Scientist: How does a nanobody grip a site where exposed hydrophobic side chains sit among lysines, arginine and a glycine-rich loop? That is the problem posed by the bacterial RNA-binding protein KhpA.

The target is: MKDLLYAIAAGLVEDKSAINITEDEPDEEGVIVFHLNVAPDDMGRVIGKQGRIAKALRTIMRAGAAKKDQKVSVTIE

The starting nanobody, numbered sequentially rather than by an antibody scheme, is: QLQLVESGGGLVQAGGSMRLSCAASRNTRYYEVGWHRQAPGKQRELVAKISDGITTYADSVKGRFTISRDNTKNTVYLQMNSLKVEDTAVYYCAAEDFLTGNEYWGQGTQVTVSS

This is the structural model for those sequences.
Amino acid sequence: MKDLLYAIAAGLVEDKSAINITEDEPDEEGVIVFHLNVAPDDMGRVIGKQGRIAKALRTIMRAGAAKKDQKVSVTIE
Amino acid sequence: QLQLVESGGGLVQAGGSMRLSCAASRNTRYYEVGWHRQAPGKQRELVAKISDGITTYADSVKGRFTISRDNTKNTVYLQMNSLKVEDTAVYYCAAEDFLTGNEYWGQGTQVTVSS
């Protein structure tokens, strides 16, 4: 799941070298939280107008995780 | 967490106006904030939403309702004009955090339009 999130973020940002992804331990419900950091100037690209990009990113991640019987969440920082 | 408190509801005659307020406990810059309503026996429906200054309205309220945001007060307003009996419902403020994907809901405020 981490590689998928990186691939999505790398397609959205201008500064790929600033992408940093960390993964929390699963919570009590088994949800794995991924923390996506990007360069400040790329924040708007990852969020998109009206959050449309962030919503699409979460939808893709949930779909990929469902194939593996995993529950995931993404926090953009 | 984000807390949302609605106010401004009550009884109004058809053709009248009313303004609802949704006070947020913090700045809502990276949030989509909106109003939903639920009439008795009906499903809850989106009324209006705002993010980044861009507004969206349900067809049934277009031209009569206006959503706006006052960033200095962390408050979102719904100005309702030319009210109709069918606008009678409980109105809920809701917000979605773009950074986390979390949703927050107020407790709702009753709007009753009498003929």

Colleague: All structures and outcomes here are computed predictions, untested by experiment. Each step is compared with the reference, the best design so far.

Scientist: Binder E32, in CDR1, forms a salt bridge with target K55. Any binding benefit from E to Y at position 32?

Colleague: None, it's a predicted liability. No reliable pose emerges, perhaps because tyrosine cannot replace the charge pairing.

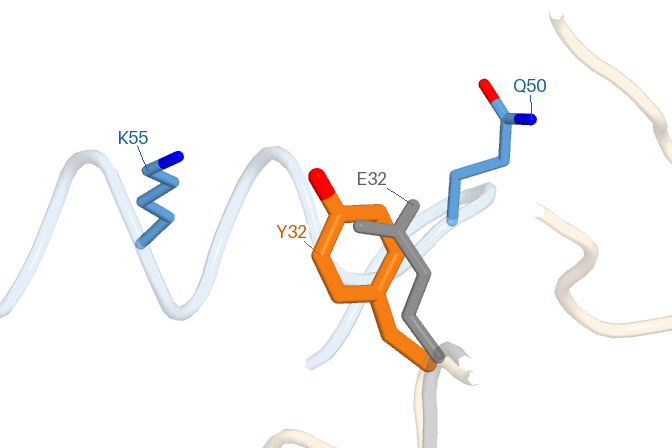
E to Y at position 32 near target Q50 and K55, with the old side chain gray, the new orange and target residues blue. Here and below, any dashes link polar atoms that lie close in one sampled model; only those that persist from model to model count as bonds in the text.

Scientist: Binder G101, in CDR3, only grazes target R58. After G to D at position 101, how well does it bind?

Colleague: Better, by prediction, so this becomes the reference. D101 rests against R58, probably helped by their opposite charges, and binder Y30 gains contact with target M43.

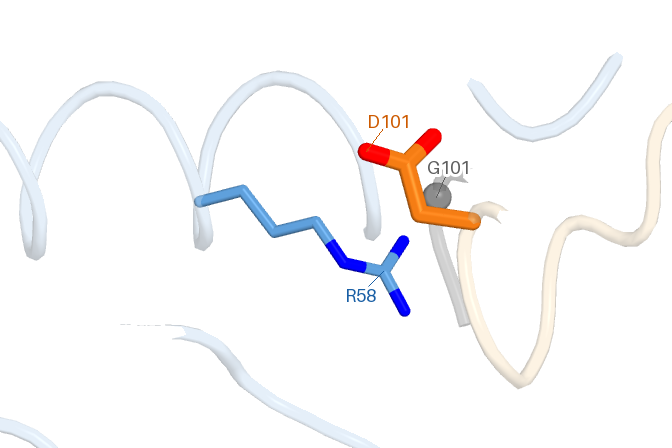
G to D at position 101 beside target R58.

Scientist: Does D to Y at position 101, replacing that partner of target R58, weaken binding?

Colleague: Yes, predicted binding is far weaker, with no dependable pose. Lost charge or added bulk could be responsible.

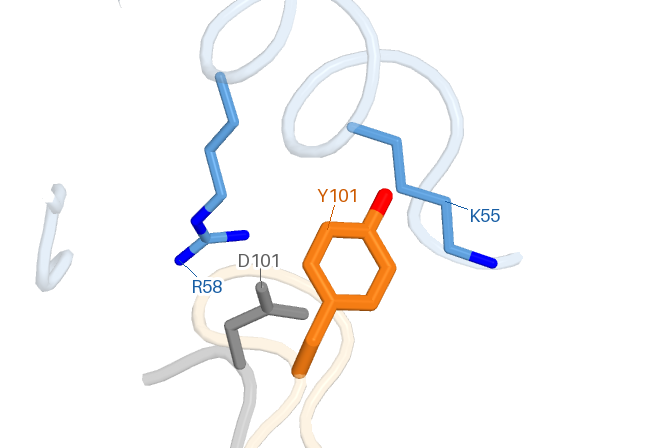
D to Y at position 101, laid onto the reference pose near target K55 and R58.

Scientist: Binder F98 touches target I47, Q50, G51 and K55, and its backbone hydrogen-bonds to R58. Any benefit from F to W at position 98?

Colleague: No real benefit or harm is predicted, so F98 stays. Tryptophan keeps those contacts except K55, while binder S51 gains a hydrogen bond to target Q50. Either ring seems to cover this patch.

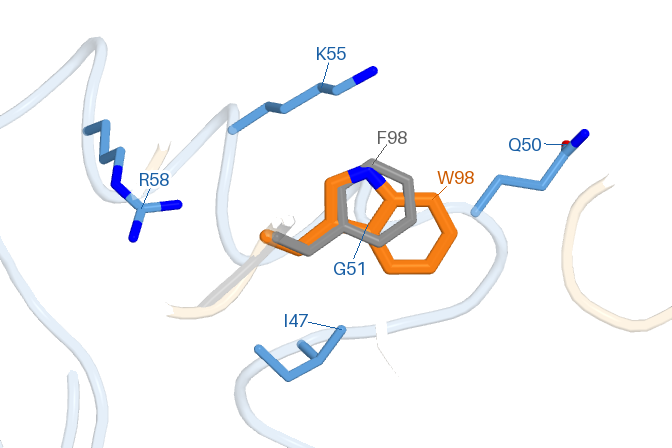
F to W at position 98 among target I47, Q50, G51, K55 and R58.

Scientist: Binder Y30 lies against target M43 and I47. How is binding after Y to Q at position 30?

Colleague: Much poorer in the prediction, with no convincing pose. A flexible amide probably covers these hydrophobic residues less well than a ring.

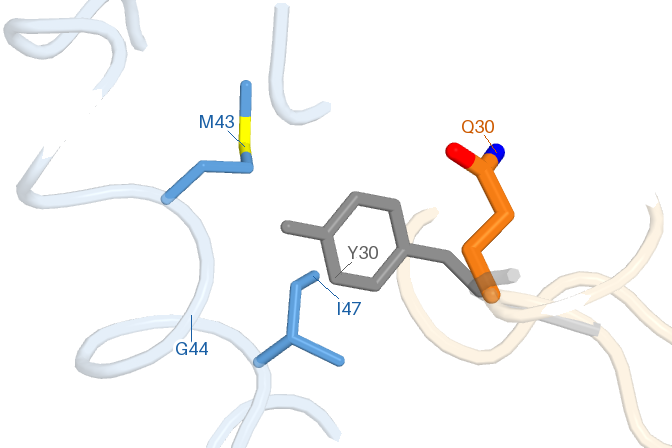
Y to Q at position 30, laid onto the reference pose near target M43, G44 and I47.

Scientist: Does Y to T at position 30, at that same patch, weaken binding?

Colleague: Yes, computed binding falls sharply, and the pose is uncertain. Threonine may be too short to reach.

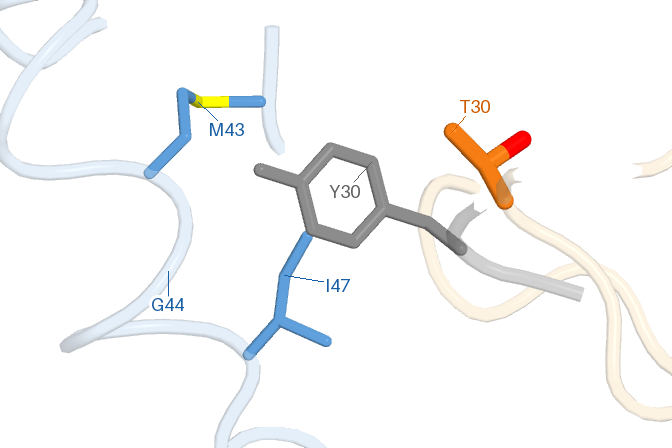
Y to T at position 30 near target M43, G44 and I47.

Scientist: Back to binder D101, against target R58. Any benefit from D to Q at position 101?

Colleague: None, it's a large predicted liability. Glutamine touches R58 and even hydrogen-bonds to it, while binder F98 loses target K55. A neutral hydrogen bond apparently cannot replace the negative charge.

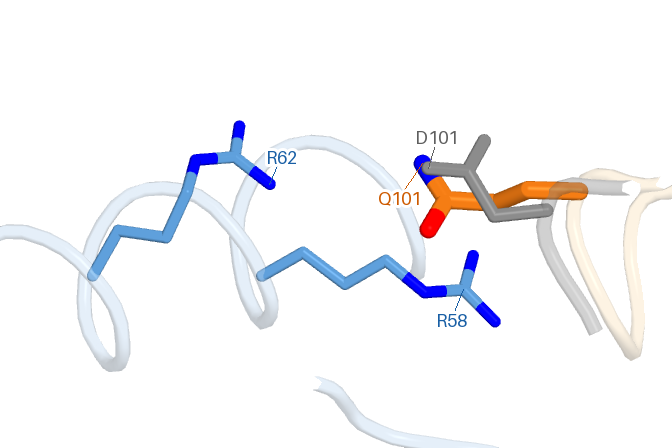
D to Q at position 101 near target R58 and R62.

Scientist: Binder I54, in CDR2, leans on target Q50. How is binding after I to N at position 54?

Colleague: It's expected to be far weaker. Asparagine still touches Q50, but binder D52 loses its hydrogen bond to that residue's backbone. A hydrophobic side chain may help position the binder's loop.

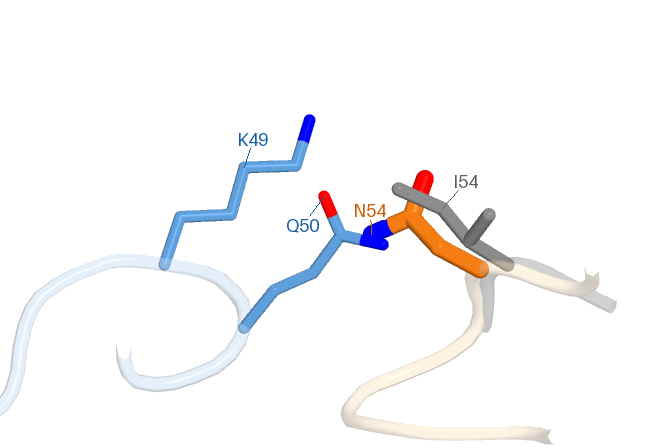
I to N at position 54 near target K49 and Q50.

Scientist: One step combines I to L at position 54, L to Y at position 99 and T to D at position 100. Binder I54 touches target Q50, and T100 skims target R58, V74 and T75. Binder L99 contacts target M43, I47 and I76, and its backbone hydrogen-bonds to R58 and the I76 backbone. Is the combination weaker?

Colleague: Yes, far weaker as modelled. Without a trustworthy pose or separate variants, no single substitution can be blamed.

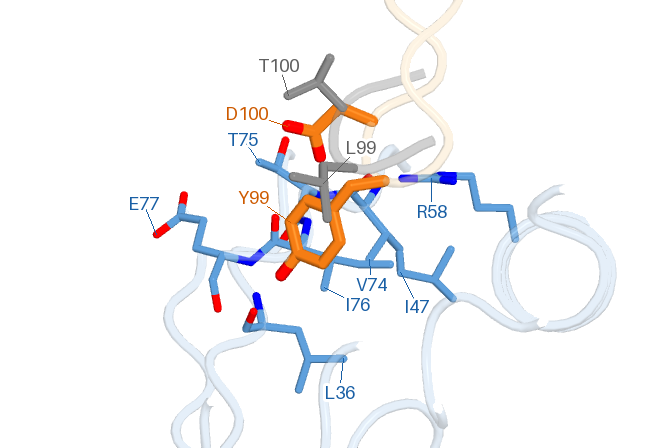
L to Y at position 99 and T to D at position 100, laid onto the reference pose near target I47, R58 and V74 to E77.

Scientist: Any benefit from D to W at position 101, where aspartate meets target R58?

Colleague: None, it's a severe predicted liability, and the pose is unresolved. Like tyrosine and glutamine, tryptophan is larger and neutral, suggesting that a compact acid suits this spot.

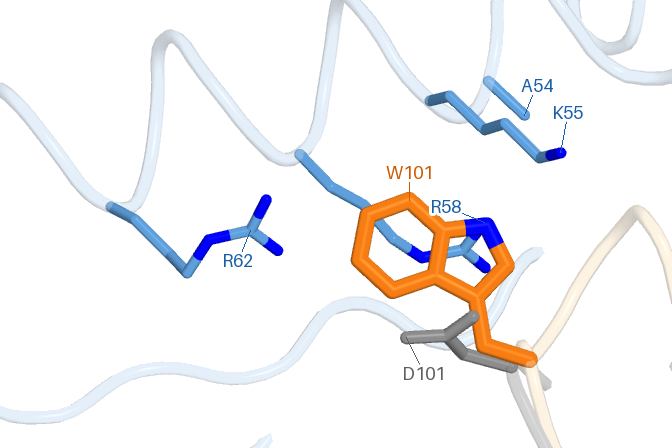
D to W at position 101, laid onto the reference pose near target A54, K55, R58 and R62.

Scientist: Binder S51 touches target Q50. How is binding after S to R at position 51?

Colleague: Predicted binding is much worse, with no reliable placement. Arginine may crowd Q50 or repel target K55.

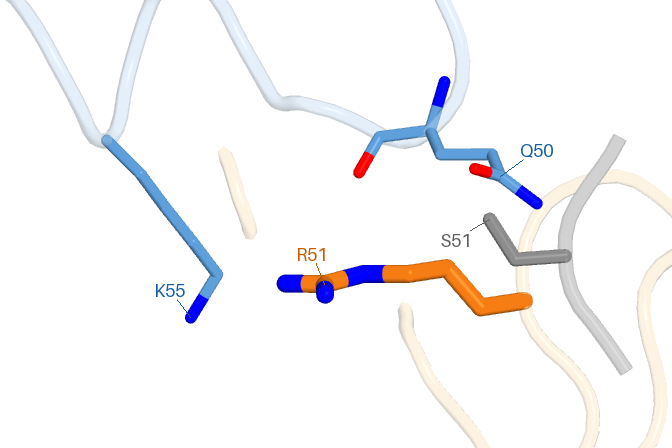
S to R at position 51 near target Q50 and K55.

Scientist: Does Y to A at position 30, where the ring meets target M43 and I47, weaken binding?

Colleague: Yes, greatly, by prediction. No clear pose emerges, plausibly because a methyl group leaves that patch uncovered.

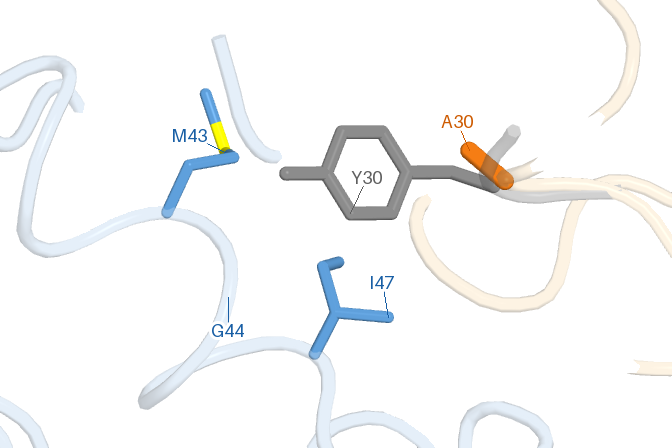
Y to A at position 30, laid onto the reference pose near target M43, G44 and I47.

Scientist: Any benefit from Y to V at position 30, against the same pair?

Colleague: None, it's another large computed loss with an uncertain pose. Hydrophobicity alone seems insufficient without tyrosine's reach and flat face.

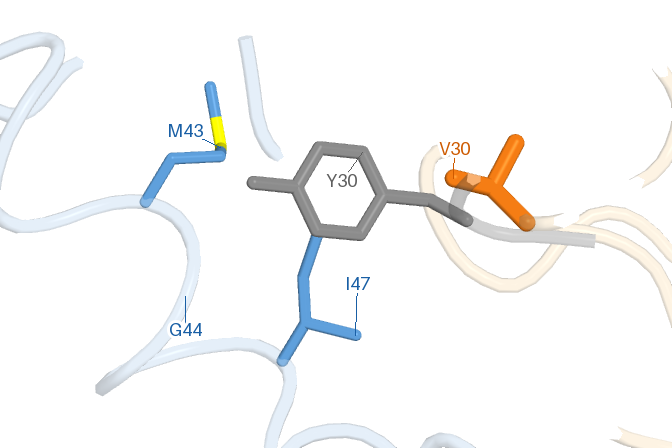
Y to V at position 30 near target M43, G44 and I47.

Scientist: Binder Y30 and L99 share target M43 and I47, while D101 meets target R58. How is binding after Y to F at position 30, L to V at position 99 and D to Y at position 101?

Colleague: It's expected to be far weaker, and no dependable pose appears. Y101 is very damaging alone and may suffice to explain this, so the other substitutions cannot be judged.

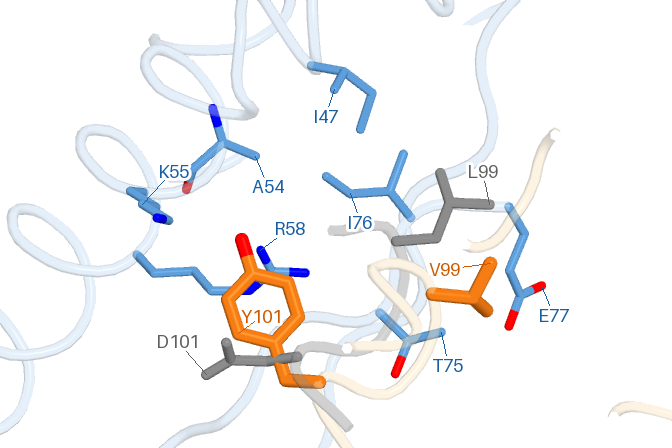
L to V at position 99 and D to Y at position 101, laid onto the reference pose near target I47, K55, R58 and I76.

Scientist: Does L to R at position 99, where leucine contacts target M43, I47 and I76, make a weaker binder?

Colleague: No, a stronger one by prediction, and the new reference. Arginine loses the packing against I76 but keeps M43, I47 and both backbone hydrogen bonds. Its long hydrocarbon stem may stand in for leucine, though the contacts don't explain the gain.

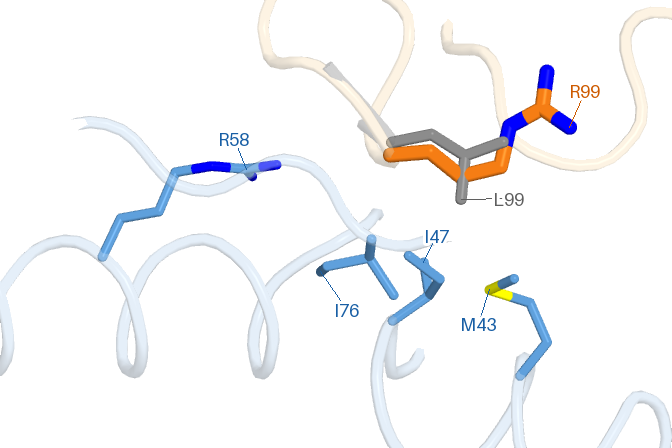
L to R at position 99 among target M43, I47, R58 and I76.

Scientist: Binder D52 hydrogen-bonds to the backbone of target Q50. Any benefit from D to Q at position 52?

Colleague: None, it's a predicted liability, although the bond survives. Aspartate's charge may suit the neighboring target K49.

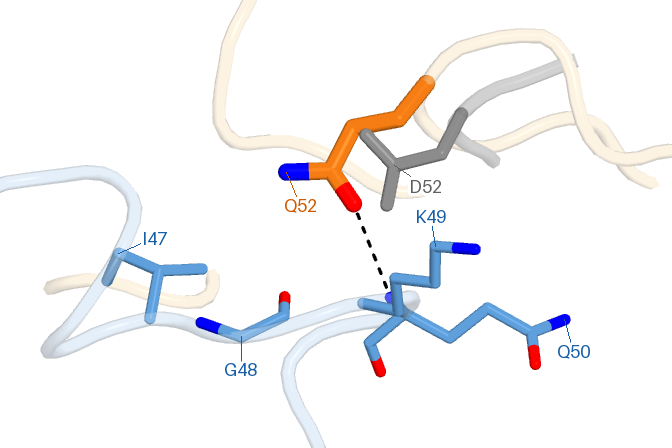
D to Q at position 52 near target I47, G48, K49 and Q50.

Scientist: Binder S51 now just brushes target Q50, E96 forms a salt bridge with target K55, and N102 has no lasting contact. How is binding after S to A at position 51, E to L at position 96 and N to R at position 102?

Colleague: Predicted binding improves, and all three enter the reference. A51 sits against Q50, neither L96 nor R102 holds a target contact, and binder F98 loses K55. The salt bridge appears dispensable here, but no substitution can be credited alone.

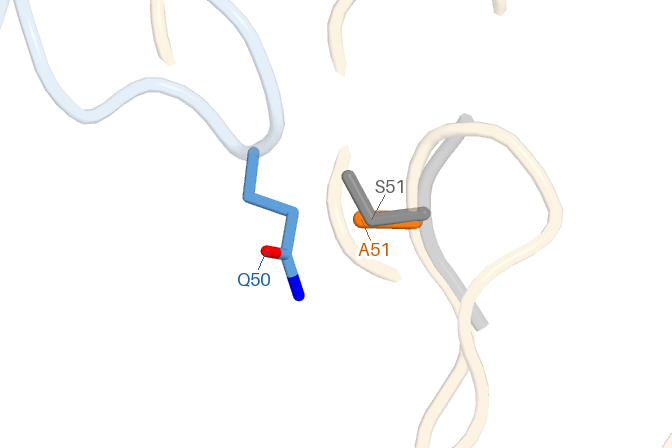
S to A at position 51 beside target Q50.

Scientist: Does I to F at position 54, where isoleucine meets target Q50, weaken binding?

Colleague: No, modelled binding is about unchanged, and I54 stays. Phenylalanine also touches Q50, suggesting that either hydrophobic shape serves.

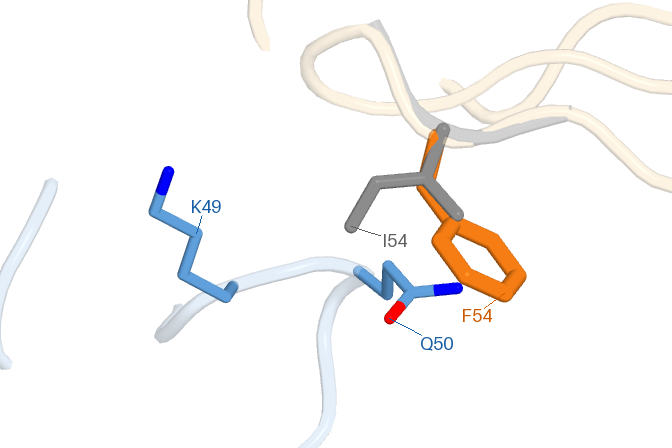
I to F at position 54 near target K49 and Q50.

Scientist: Which design is best overall?

Colleague: The one carrying A51, L96, R99, D101 and R102. Its predicted binding is far better than the starting design's, and its interface is modelled with confidence.

Its sequence is: QLQLVESGGGLVQAGGSMRLSCAASRNTRYYEVGWHRQAPGKQRELVAKIADGITTYADSVKGRFTISRDNTKNTVYLQMNSLKVEDTAVYYCAALDFRTDREYWGQGTQVTVSS

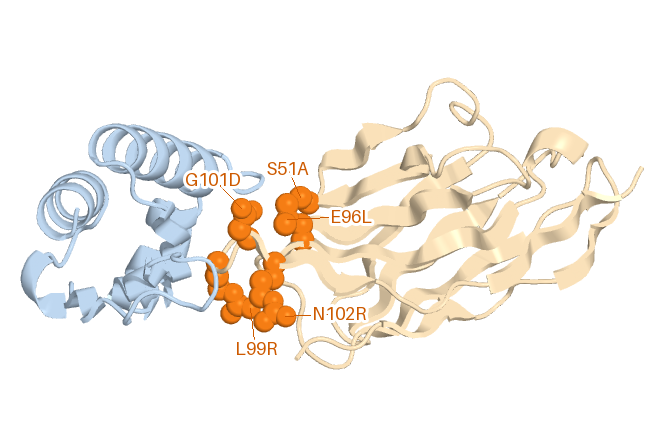
The final complex, with the target pale blue, the binder pale orange and side chains that differ from the start as orange spheres.

Scientist: What does this target want from a binder?

Colleague: The predictions favor aromatic cover: tyrosine at binder position 30 over target M43 and I47, and phenylalanine or tryptophan at 98 over target I47, Q50 and G51. The binder backbone at 98 and 99 hydrogen-bonds to target R58, and at 99, where arginine is preferred to leucine, also to the I76 backbone.

Around that core, they favor aspartate at 101 against target R58. Target Q50 is best met by aspartate at 52, a small residue at 51 and a hydrophobic one at 54. They disfavor small or nonaromatic residues at 30, larger neutral ones at 101, tyrosine at 32, arginine at 51, glutamine at 52 and asparagine at 54.